Client: The target is a cupin domain-containing protein from Haladaptatus, and the binder is a minibinder of 65 residues.
Target sequence: MTDPDPVVRRADDIEYEAVGAAEGMEKGVLIGDEQDAPNFAIRRFTLEPGAEVPEHTNEVEHEQYVLEGEYVVGIDGEEYEVEAGDSLLVPAGVVHWYRNESDVPGAFLCAVPNGDDEIRLV
Starting binder sequence: SRAAREKEVRRIVRMALTALNMGDIRKGNILMGEAFSLANSEELVQIIRDMQQEAREDPDFFDPG
Consultant: Every structure discussed here is a computed model, and whether a mutation helps, harms or changes nothing was likewise judged by computation, not measured.

Client: The first round is F62I, in the binder's C-terminal loop. How does it fare?
Consultant: It is predicted to be harmful, so the starting design remains the running best. Phe62 only grazes the target's Ala21, and with Ile62 the model no longer settles on a clear placement against the target. Ile is greasy too but lacks the flat aromatic ring, which may be part of the loss.

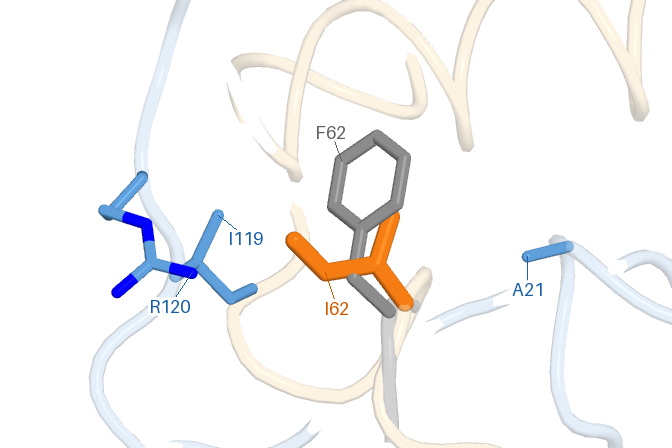
F62I, with the old side chain in gray, the new one in orange and the target's Ala21, Ile119 and Arg120 in blue. Each close-up shows one of several predicted models, with close polar atoms joined by dashes; the text follows the consensus of the predictions, so the two can differ.

Client: Next is K27M, on the binder's second helix. What does swapping a charged side chain for a greasy one do?
Consultant: Very little: the mutation is predicted to be harmless, though it brings no gain and is not carried forward. The binder's Lys27 has no lasting contact with the target in this design, and neither does Met27. With nothing to lose or win there, a neutral result is unsurprising.

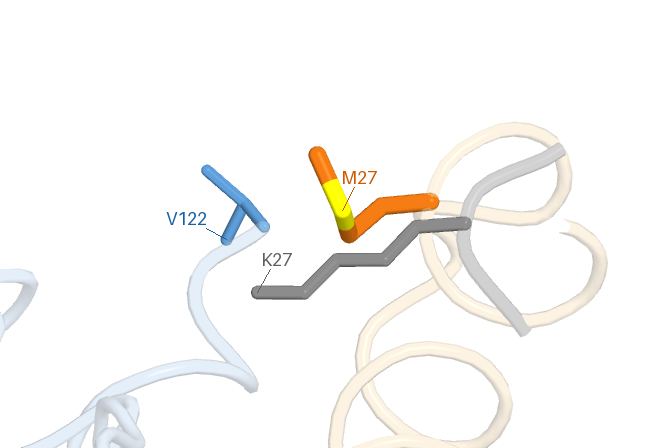
K27M, shown near the target's Val122.

Client: The following round returns to the C-terminal loop with two mutations at once, D60I/F62Y. What happens?
Consultant: The pair is predicted to be harmful, and the running best stays as it was. Asp60 forms a salt bridge with the target's Lys27, although it also sits near the like-charged Glu17. Phe62 is the residue that grazes Ala21. In the double mutant neither position has a dependable placement. Ile60 cannot pair with a lysine, which may contribute, but the round cannot separate the two changes.

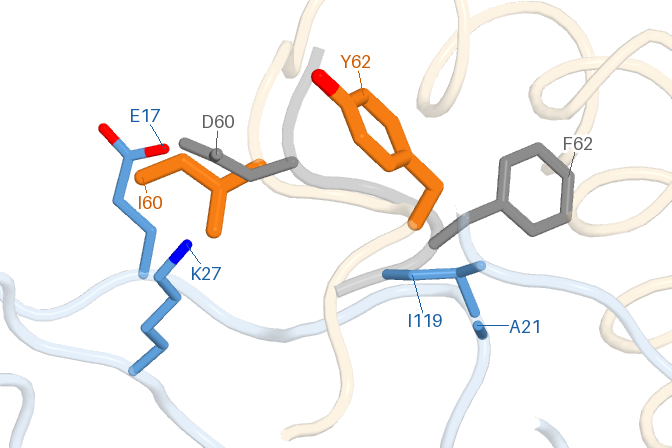
D60I and F62Y, with the target's Glu17, Ala21, Lys27 and Ile119.

Client: What about F61L, one residue along in the same loop?
Consultant: Harmful again, by prediction, so the starting design is still the one to build on. Phe61 packs against the target's Gly20 and Ala21, and its backbone hydrogen-bonds with theirs. With Leu61 the model gives no trustworthy placement. Leu keeps the greasy character but not the aromatic ring, so the ring probably matters here.

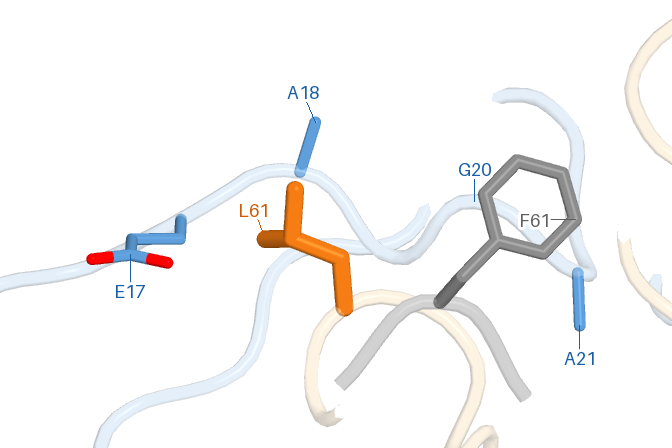
F61L, with the target's Glu17, Ala18, Gly20 and Ala21.

Client: Now M22Q/G65A, which pairs a position on the first helix with the binder's last residue.
Consultant: This pair is predicted to be helpful, and it becomes the running best. Met22 packs on the target's His56. Gln22 keeps that contact, adds Ile119, and its side chain hydrogen-bonds to the backbone of Thr57. At the C-terminus, the backbone hydrogen bonds to His56, His96 and Tyr98 survive, while Ala65 adds packing on Phe45 and Phe108. Both changes add contacts, a likely reason for the gain, but their shares cannot be told apart.

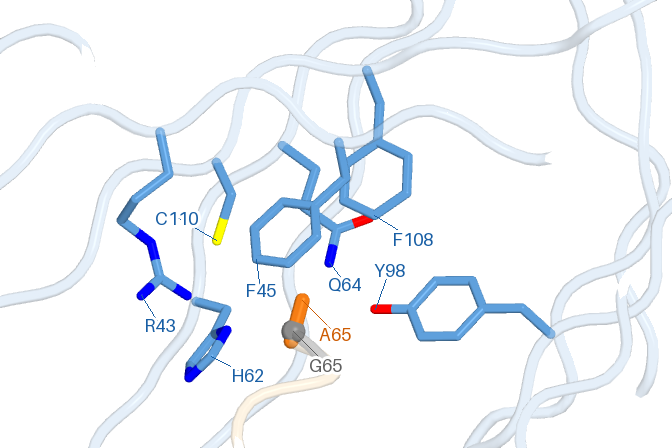
G65A, with the target's Arg43, Phe45, His62, Gln64, Tyr98, Phe108 and Cys110.

Client: On that new design, the next round is K7M/D63Q. Does it hold up?
Consultant: No, it is predicted to be very harmful, and the running best is kept. Lys7, on the first helix, has no lasting contact with the target. Asp63, in the C-terminal loop, packs on the target's Lys27 and forms salt bridges with Lys27 and Arg43, despite some repulsion from Asp117. Gln63 is similar in polarity but uncharged, so losing those salt bridges is a plausible cause. Still, the mutations came together, and neither new residue is clearly placed.

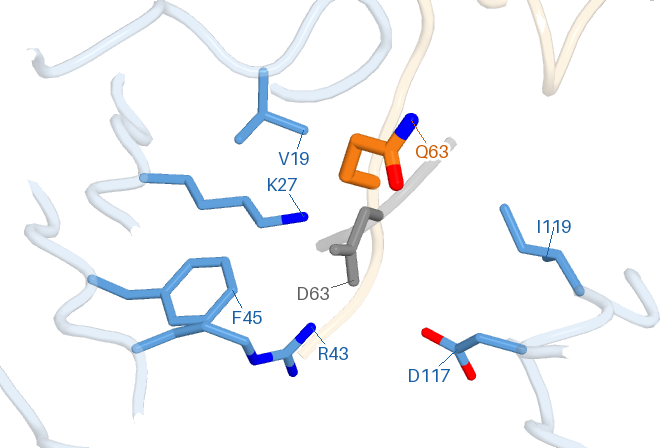
D63Q, with the target's Val19, Lys27, Arg43, Phe45, Asp117 and Ile119.

Client: Then Q22A/A65G, which revisits the two positions changed in the running best.
Consultant: The combination is predicted to be very harmful and is dropped. Gln22 gives up its packing on His56 and Ile119 and its hydrogen bond to Thr57's backbone. Ala65 gives up its packing on Phe45 and Phe108. Ala22 has no polar group to replace that bond, and Gly65 has no side chain to pack. Either could weaken the modelled interface, and the round does not say which dominates.

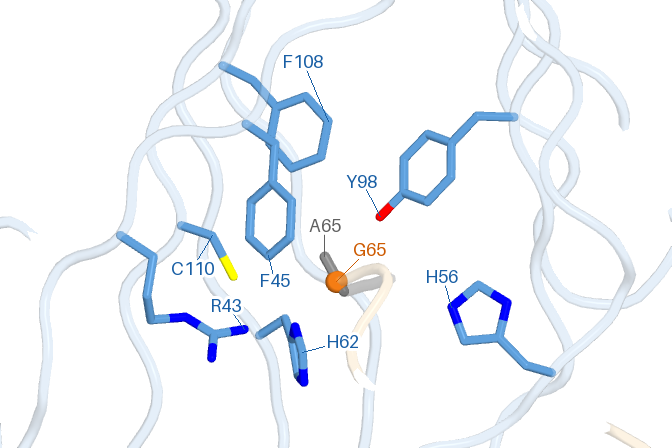
A65G, with the target's Arg43, Phe45, His56, His62, Tyr98, Phe108 and Cys110.

Client: K7M/D60E keeps the negative charge at position 60. Is that enough?
Consultant: Apparently not: the pair is predicted to be very harmful, and the running best does not change. Asp60 holds a salt bridge with the target's Lys27, and Glu60 could in principle do the same, yet the model finds no convincing placement for it. Lys7 makes no steady contact to lose. The contacts therefore leave this result largely unexplained.

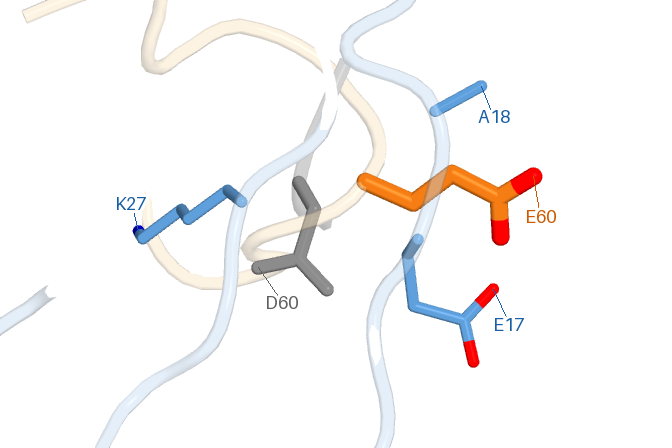
D60E, with the target's Glu17, Ala18 and Lys27.

Client: The next round is R14N/D24N, one mutation on the first helix and one in the loop after it.
Consultant: Together they are predicted to be very harmful, so neither is carried forward. Arg14 lies along the target's Ala21, Ala22 and Glu23 and forms a salt bridge with Glu23. Asn14 is shorter and uncharged, so it cannot replace that salt bridge, a probable contributor. Asp24 has no steady contact with the target, but its part in the loss remains untested.

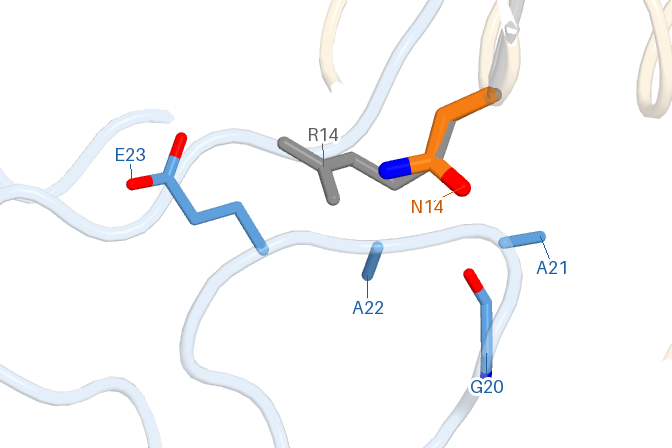
R14N, laid onto the earlier design's pose, with the target's Gly20, Ala21, Ala22 and Glu23.

Client: D63A now changes position 63 alone. What does that show?
Consultant: It is predicted to be very harmful, this time with no second mutation to share the blame. The running best keeps Asp63, with its salt bridges to the target's Lys27 and Arg43. Ala63 has no charge to offer either partner, which likely explains the drop. Relief from the nearby Asp117 evidently does not compensate.

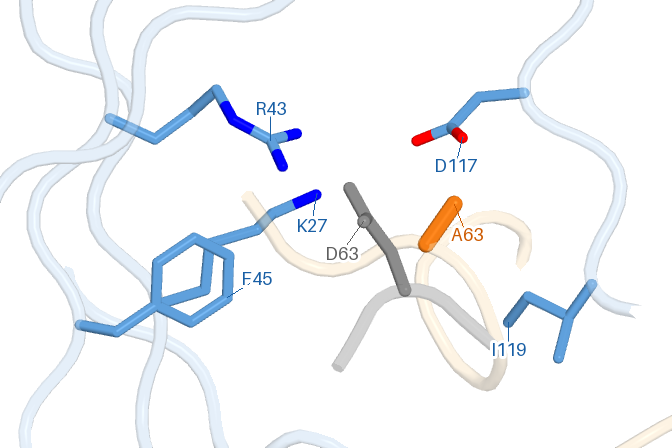
D63A, laid onto the earlier design's pose, with the target's Lys27, Arg43, Phe45, Asp117 and Ile119.

Client: And D58W/D63E, where position 63 stays acidic?
Consultant: Very harmful, according to the predictions, and the running best stands. Asp58 hardly meets the target's Ala18, whereas Trp58 packs on Gly20. Glu63 is left with only faint contact with Val19, Lys27 and Phe45, and Asp63's salt bridges are gone. Glu is longer than Asp, so it may fit this spot less well, although Trp58 could also be at fault.

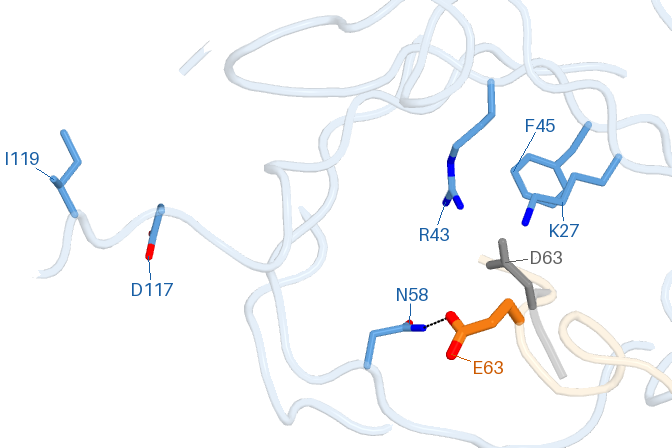
D63E, with the target's Lys27, Arg43, Phe45, Asn58, Asp117 and Ile119.

Client: A65Y puts a large aromatic side chain at the C-terminus, near the target's own aromatic residues.
Consultant: The mutation is predicted to be very harmful, and Ala65 stays. Ala65 packs on Phe45 and Phe108 while its backbone hydrogen-bonds to His56, His96 and Tyr98. With Tyr65 the model cannot place the residue reliably. Since this is a single mutation, the loss belongs to it, and the likeliest reason is size: a Tyr side chain is far bulkier than Ala's.

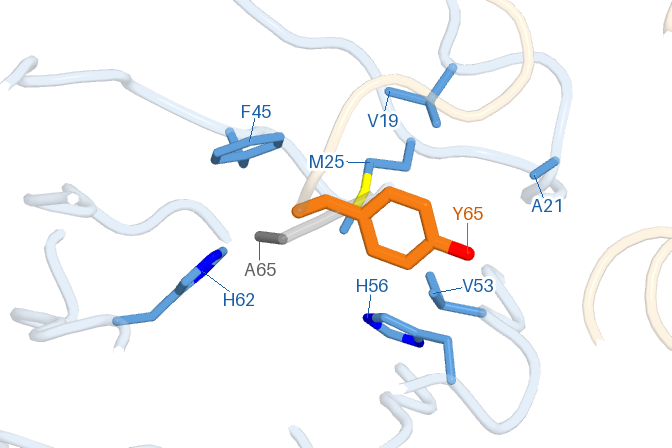
A65Y, with the target's Val19, Ala21, Met25, Phe45, Val53, His56 and His62.

Client: Next door, P64L is also made alone.
Consultant: It is predicted to be very helpful and becomes the running best. Pro64 packs on the target's Val19, Val53 and His56. Leu64 keeps all three, adds Ala21, and gains a backbone hydrogen bond to Asn58. Elsewhere, Ala65 now also packs on Tyr98, while Asp60 loses its salt bridge with the target's Lys27. A larger greasy contact probably outweighs that loss.

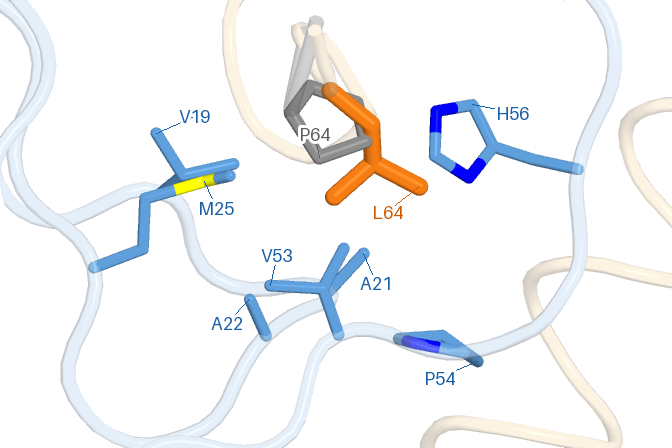
P64L, with the target's Val19, Ala21, Ala22, Met25, Val53, Pro54 and His56.

Client: L20I/L64S then tests a small polar residue at 64, alongside a change on the first helix.
Consultant: That pair is predicted to be very harmful, so Leu64 is retained. Ser64 forms a hydrogen bond to His56 and keeps the backbone bond to Asn58, but Leu64's packing on Val19, Ala21, Val53 and His56 disappears. Arg14 gains a hydrogen bond to Ala22's backbone, and Asp63 no longer packs on the target's Lys27. Leu20 merely brushes Leu121, and Ile20 has no steady contact. The lost greasy packing at 64 is the likelier cause, though not an isolated one.

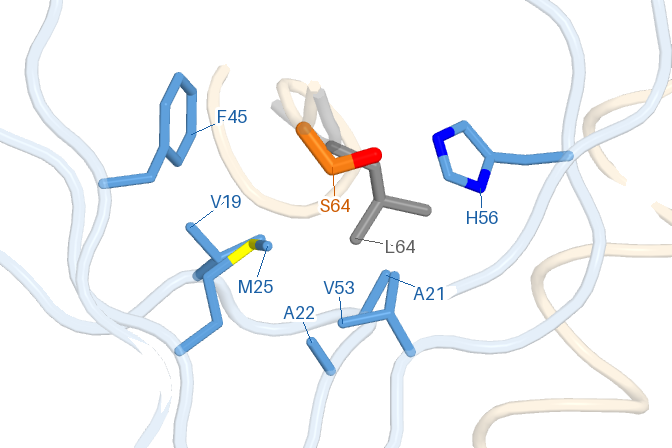
L64S, with the target's Val19, Ala21, Ala22, Met25, Phe45, Val53 and His56.

Client: L20N/A65S keeps a small side chain at 65. Does the C-terminus tolerate it?
Consultant: As a pair, these mutations are predicted to be very harmful, and the running best is unchanged. The whole binder shifts in the model. Ser65 loses the packing on Phe45, Tyr98 and Phe108, and its backbone now hydrogen-bonds to the target's Lys27 and Arg43 instead of His56, His96 and Tyr98. Asn20 also gives up the slight contact with Leu121. Ser is close to Ala in size but more polar, which may suit this aromatic patch less, yet L20N could equally have moved the binder.

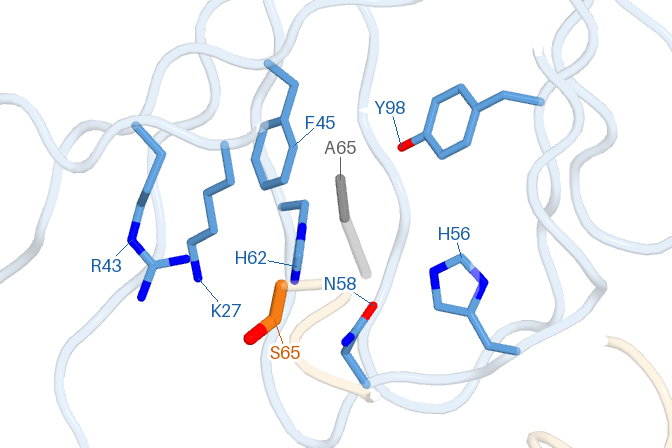
A65S, with the target's Lys27, Arg43, Phe45, His56, Asn58, His62 and Tyr98.

Client: What of Q22S/A55E, on the first and third helices?
Consultant: Very harmful by prediction, so both original residues remain. In the running best, Gln22 packs on His56 and its side chain hydrogen-bonds to Thr57's backbone, while Ala55's backbone hydrogen-bonds to Arg120. Neither Ser22 nor Glu55 gets a reliable placement. Ser is shorter than Gln and may not reach Thr57, but the effect of A55E cannot be separated out.

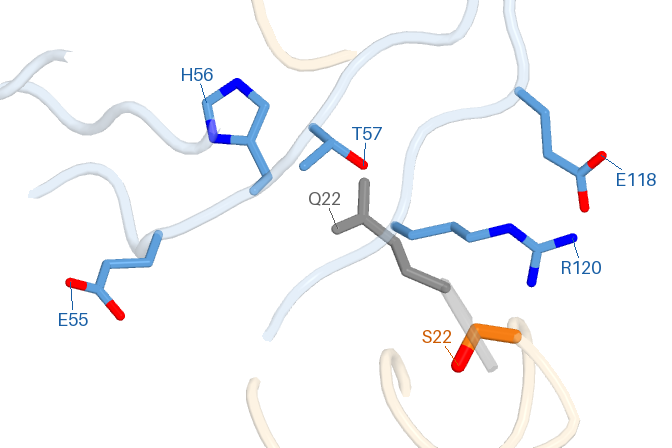
Q22S, with the target's Glu55, His56, Thr57, Glu118 and Arg120.

Client: E54R/R56A changes two charged residues on the third helix.
Consultant: The predictions call this pair harmful, though less severely than the previous one, and it is not kept. None of the four side chains, old or new, has a steady contact with the target. The contacts therefore give no explanation.

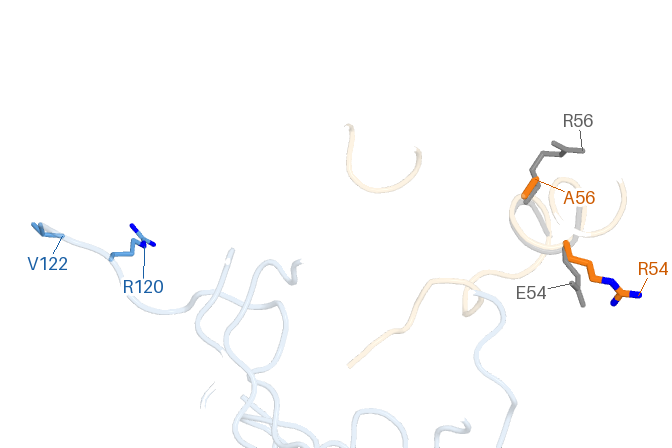
E54R and R56A, with the target's Arg120 and Val122.

Client: Then L17W/F62L, which comes back to position 62 while enlarging a side chain on the first helix.
Consultant: It is predicted to be very harmful, leaving the running best in place. Phe62 now packs on the target's Ala21, and Leu62 has no clear placement. As with F62I, a greasy side chain without the ring replaces Phe, which may matter. Leu17 has no steady contact, but a bulky Trp there could do its own damage.

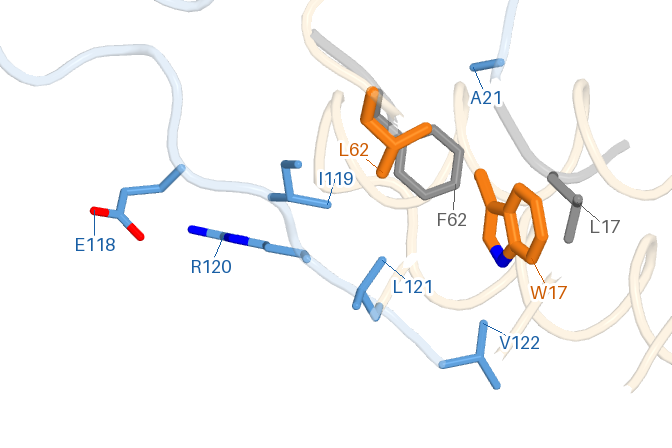
L17W and F62L, with the target's Ala21, Glu118, Ile119, Arg120, Leu121 and Val122.

Client: And N21F/L64Y?
Consultant: Also very harmful, by prediction, so the running best is untouched. Tyr64 still packs on Val19, Ala21, Val53 and His56 and even adds Pro54, but the backbone hydrogen bond to Asn58 is gone. Asn21's light touches on Glu118, Ile119, Arg120 and Leu121 vanish with Phe21, while Thr18 gains packing on His56. Tyr is larger and more polar than Leu, so it may fit less well, but which mutation does the harm is unclear.

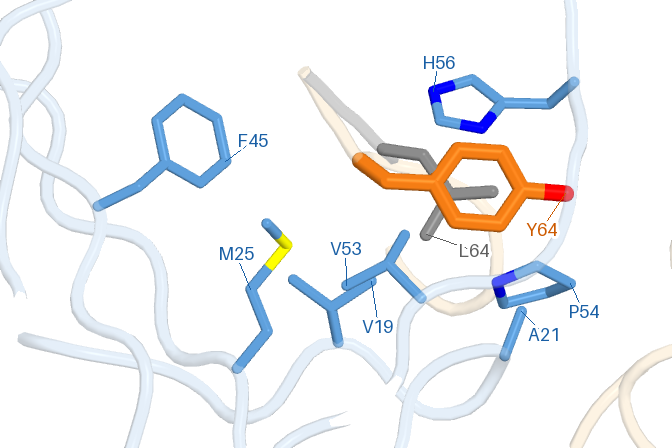
L64Y, with the target's Val19, Ala21, Met25, Phe45, Val53, Pro54 and His56.

Client: Which design stands at the end?
Consultant: The one carrying M22Q, P64L and G65A, which is predicted to be far better than the starting design.
Final binder sequence: SRAAREKEVRRIVRMALTALNQGDIRKGNILMGEAFSLANSEELVQIIRDMQQEAREDPDFFDLA

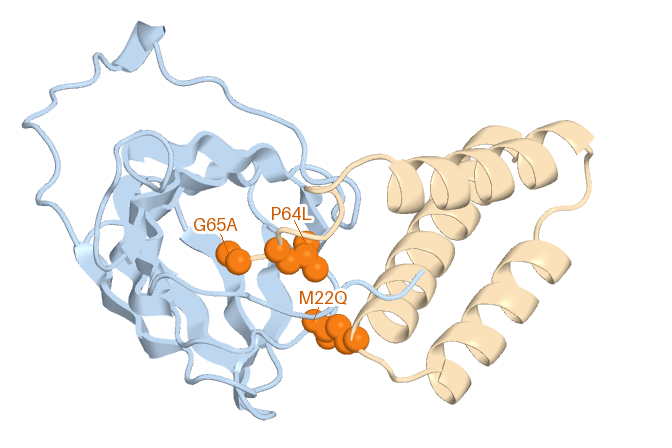
The whole final complex, with the target in pale blue, the binder in pale orange and the side chains that differ from the start as orange spheres.

Client: So what does this target want from a binder?
Consultant: The predictions favor a C-terminal loop that combines greasy packing, one well-placed acid and backbone hydrogen bonds. Position 64 wants a medium-sized greasy side chain: Leu clearly beats Pro against Val19, Ala21, Val53 and His56, while Ser and Tyr fail in pairs. Position 65 wants something very small and nonpolar. Ala does best beside Phe45, Tyr98 and Phe108, and Tyr is clearly harmful; the doubts about Gly and Ser come only from paired rounds.

Position 63 should stay Asp, facing the target's Lys27 and Arg43. Removing the charge is harmful on its own, and Glu does no better in a pair. Phe is favored at 61 and 62, beside Gly20 and Ala21, since F61L and F62I each fail alone.

On the first helix, Arg14 suits Glu23, and Gln22 suits His56 and Thr57, though both lessons rest on paired mutations. Asp60 is less certain: its replacements fail in pairs, yet the best design does without its salt bridge. The binder's Lys27 ends up in a salt bridge with the target's Glu55, but K27M was tried only before that contact existed.

What to avoid, then, is bulk at 65, lost charge at 63 and lost aromatic rings at 61 and 62. Residues without contacts deserve care too, because E54R/R56A is harmful for no visible reason.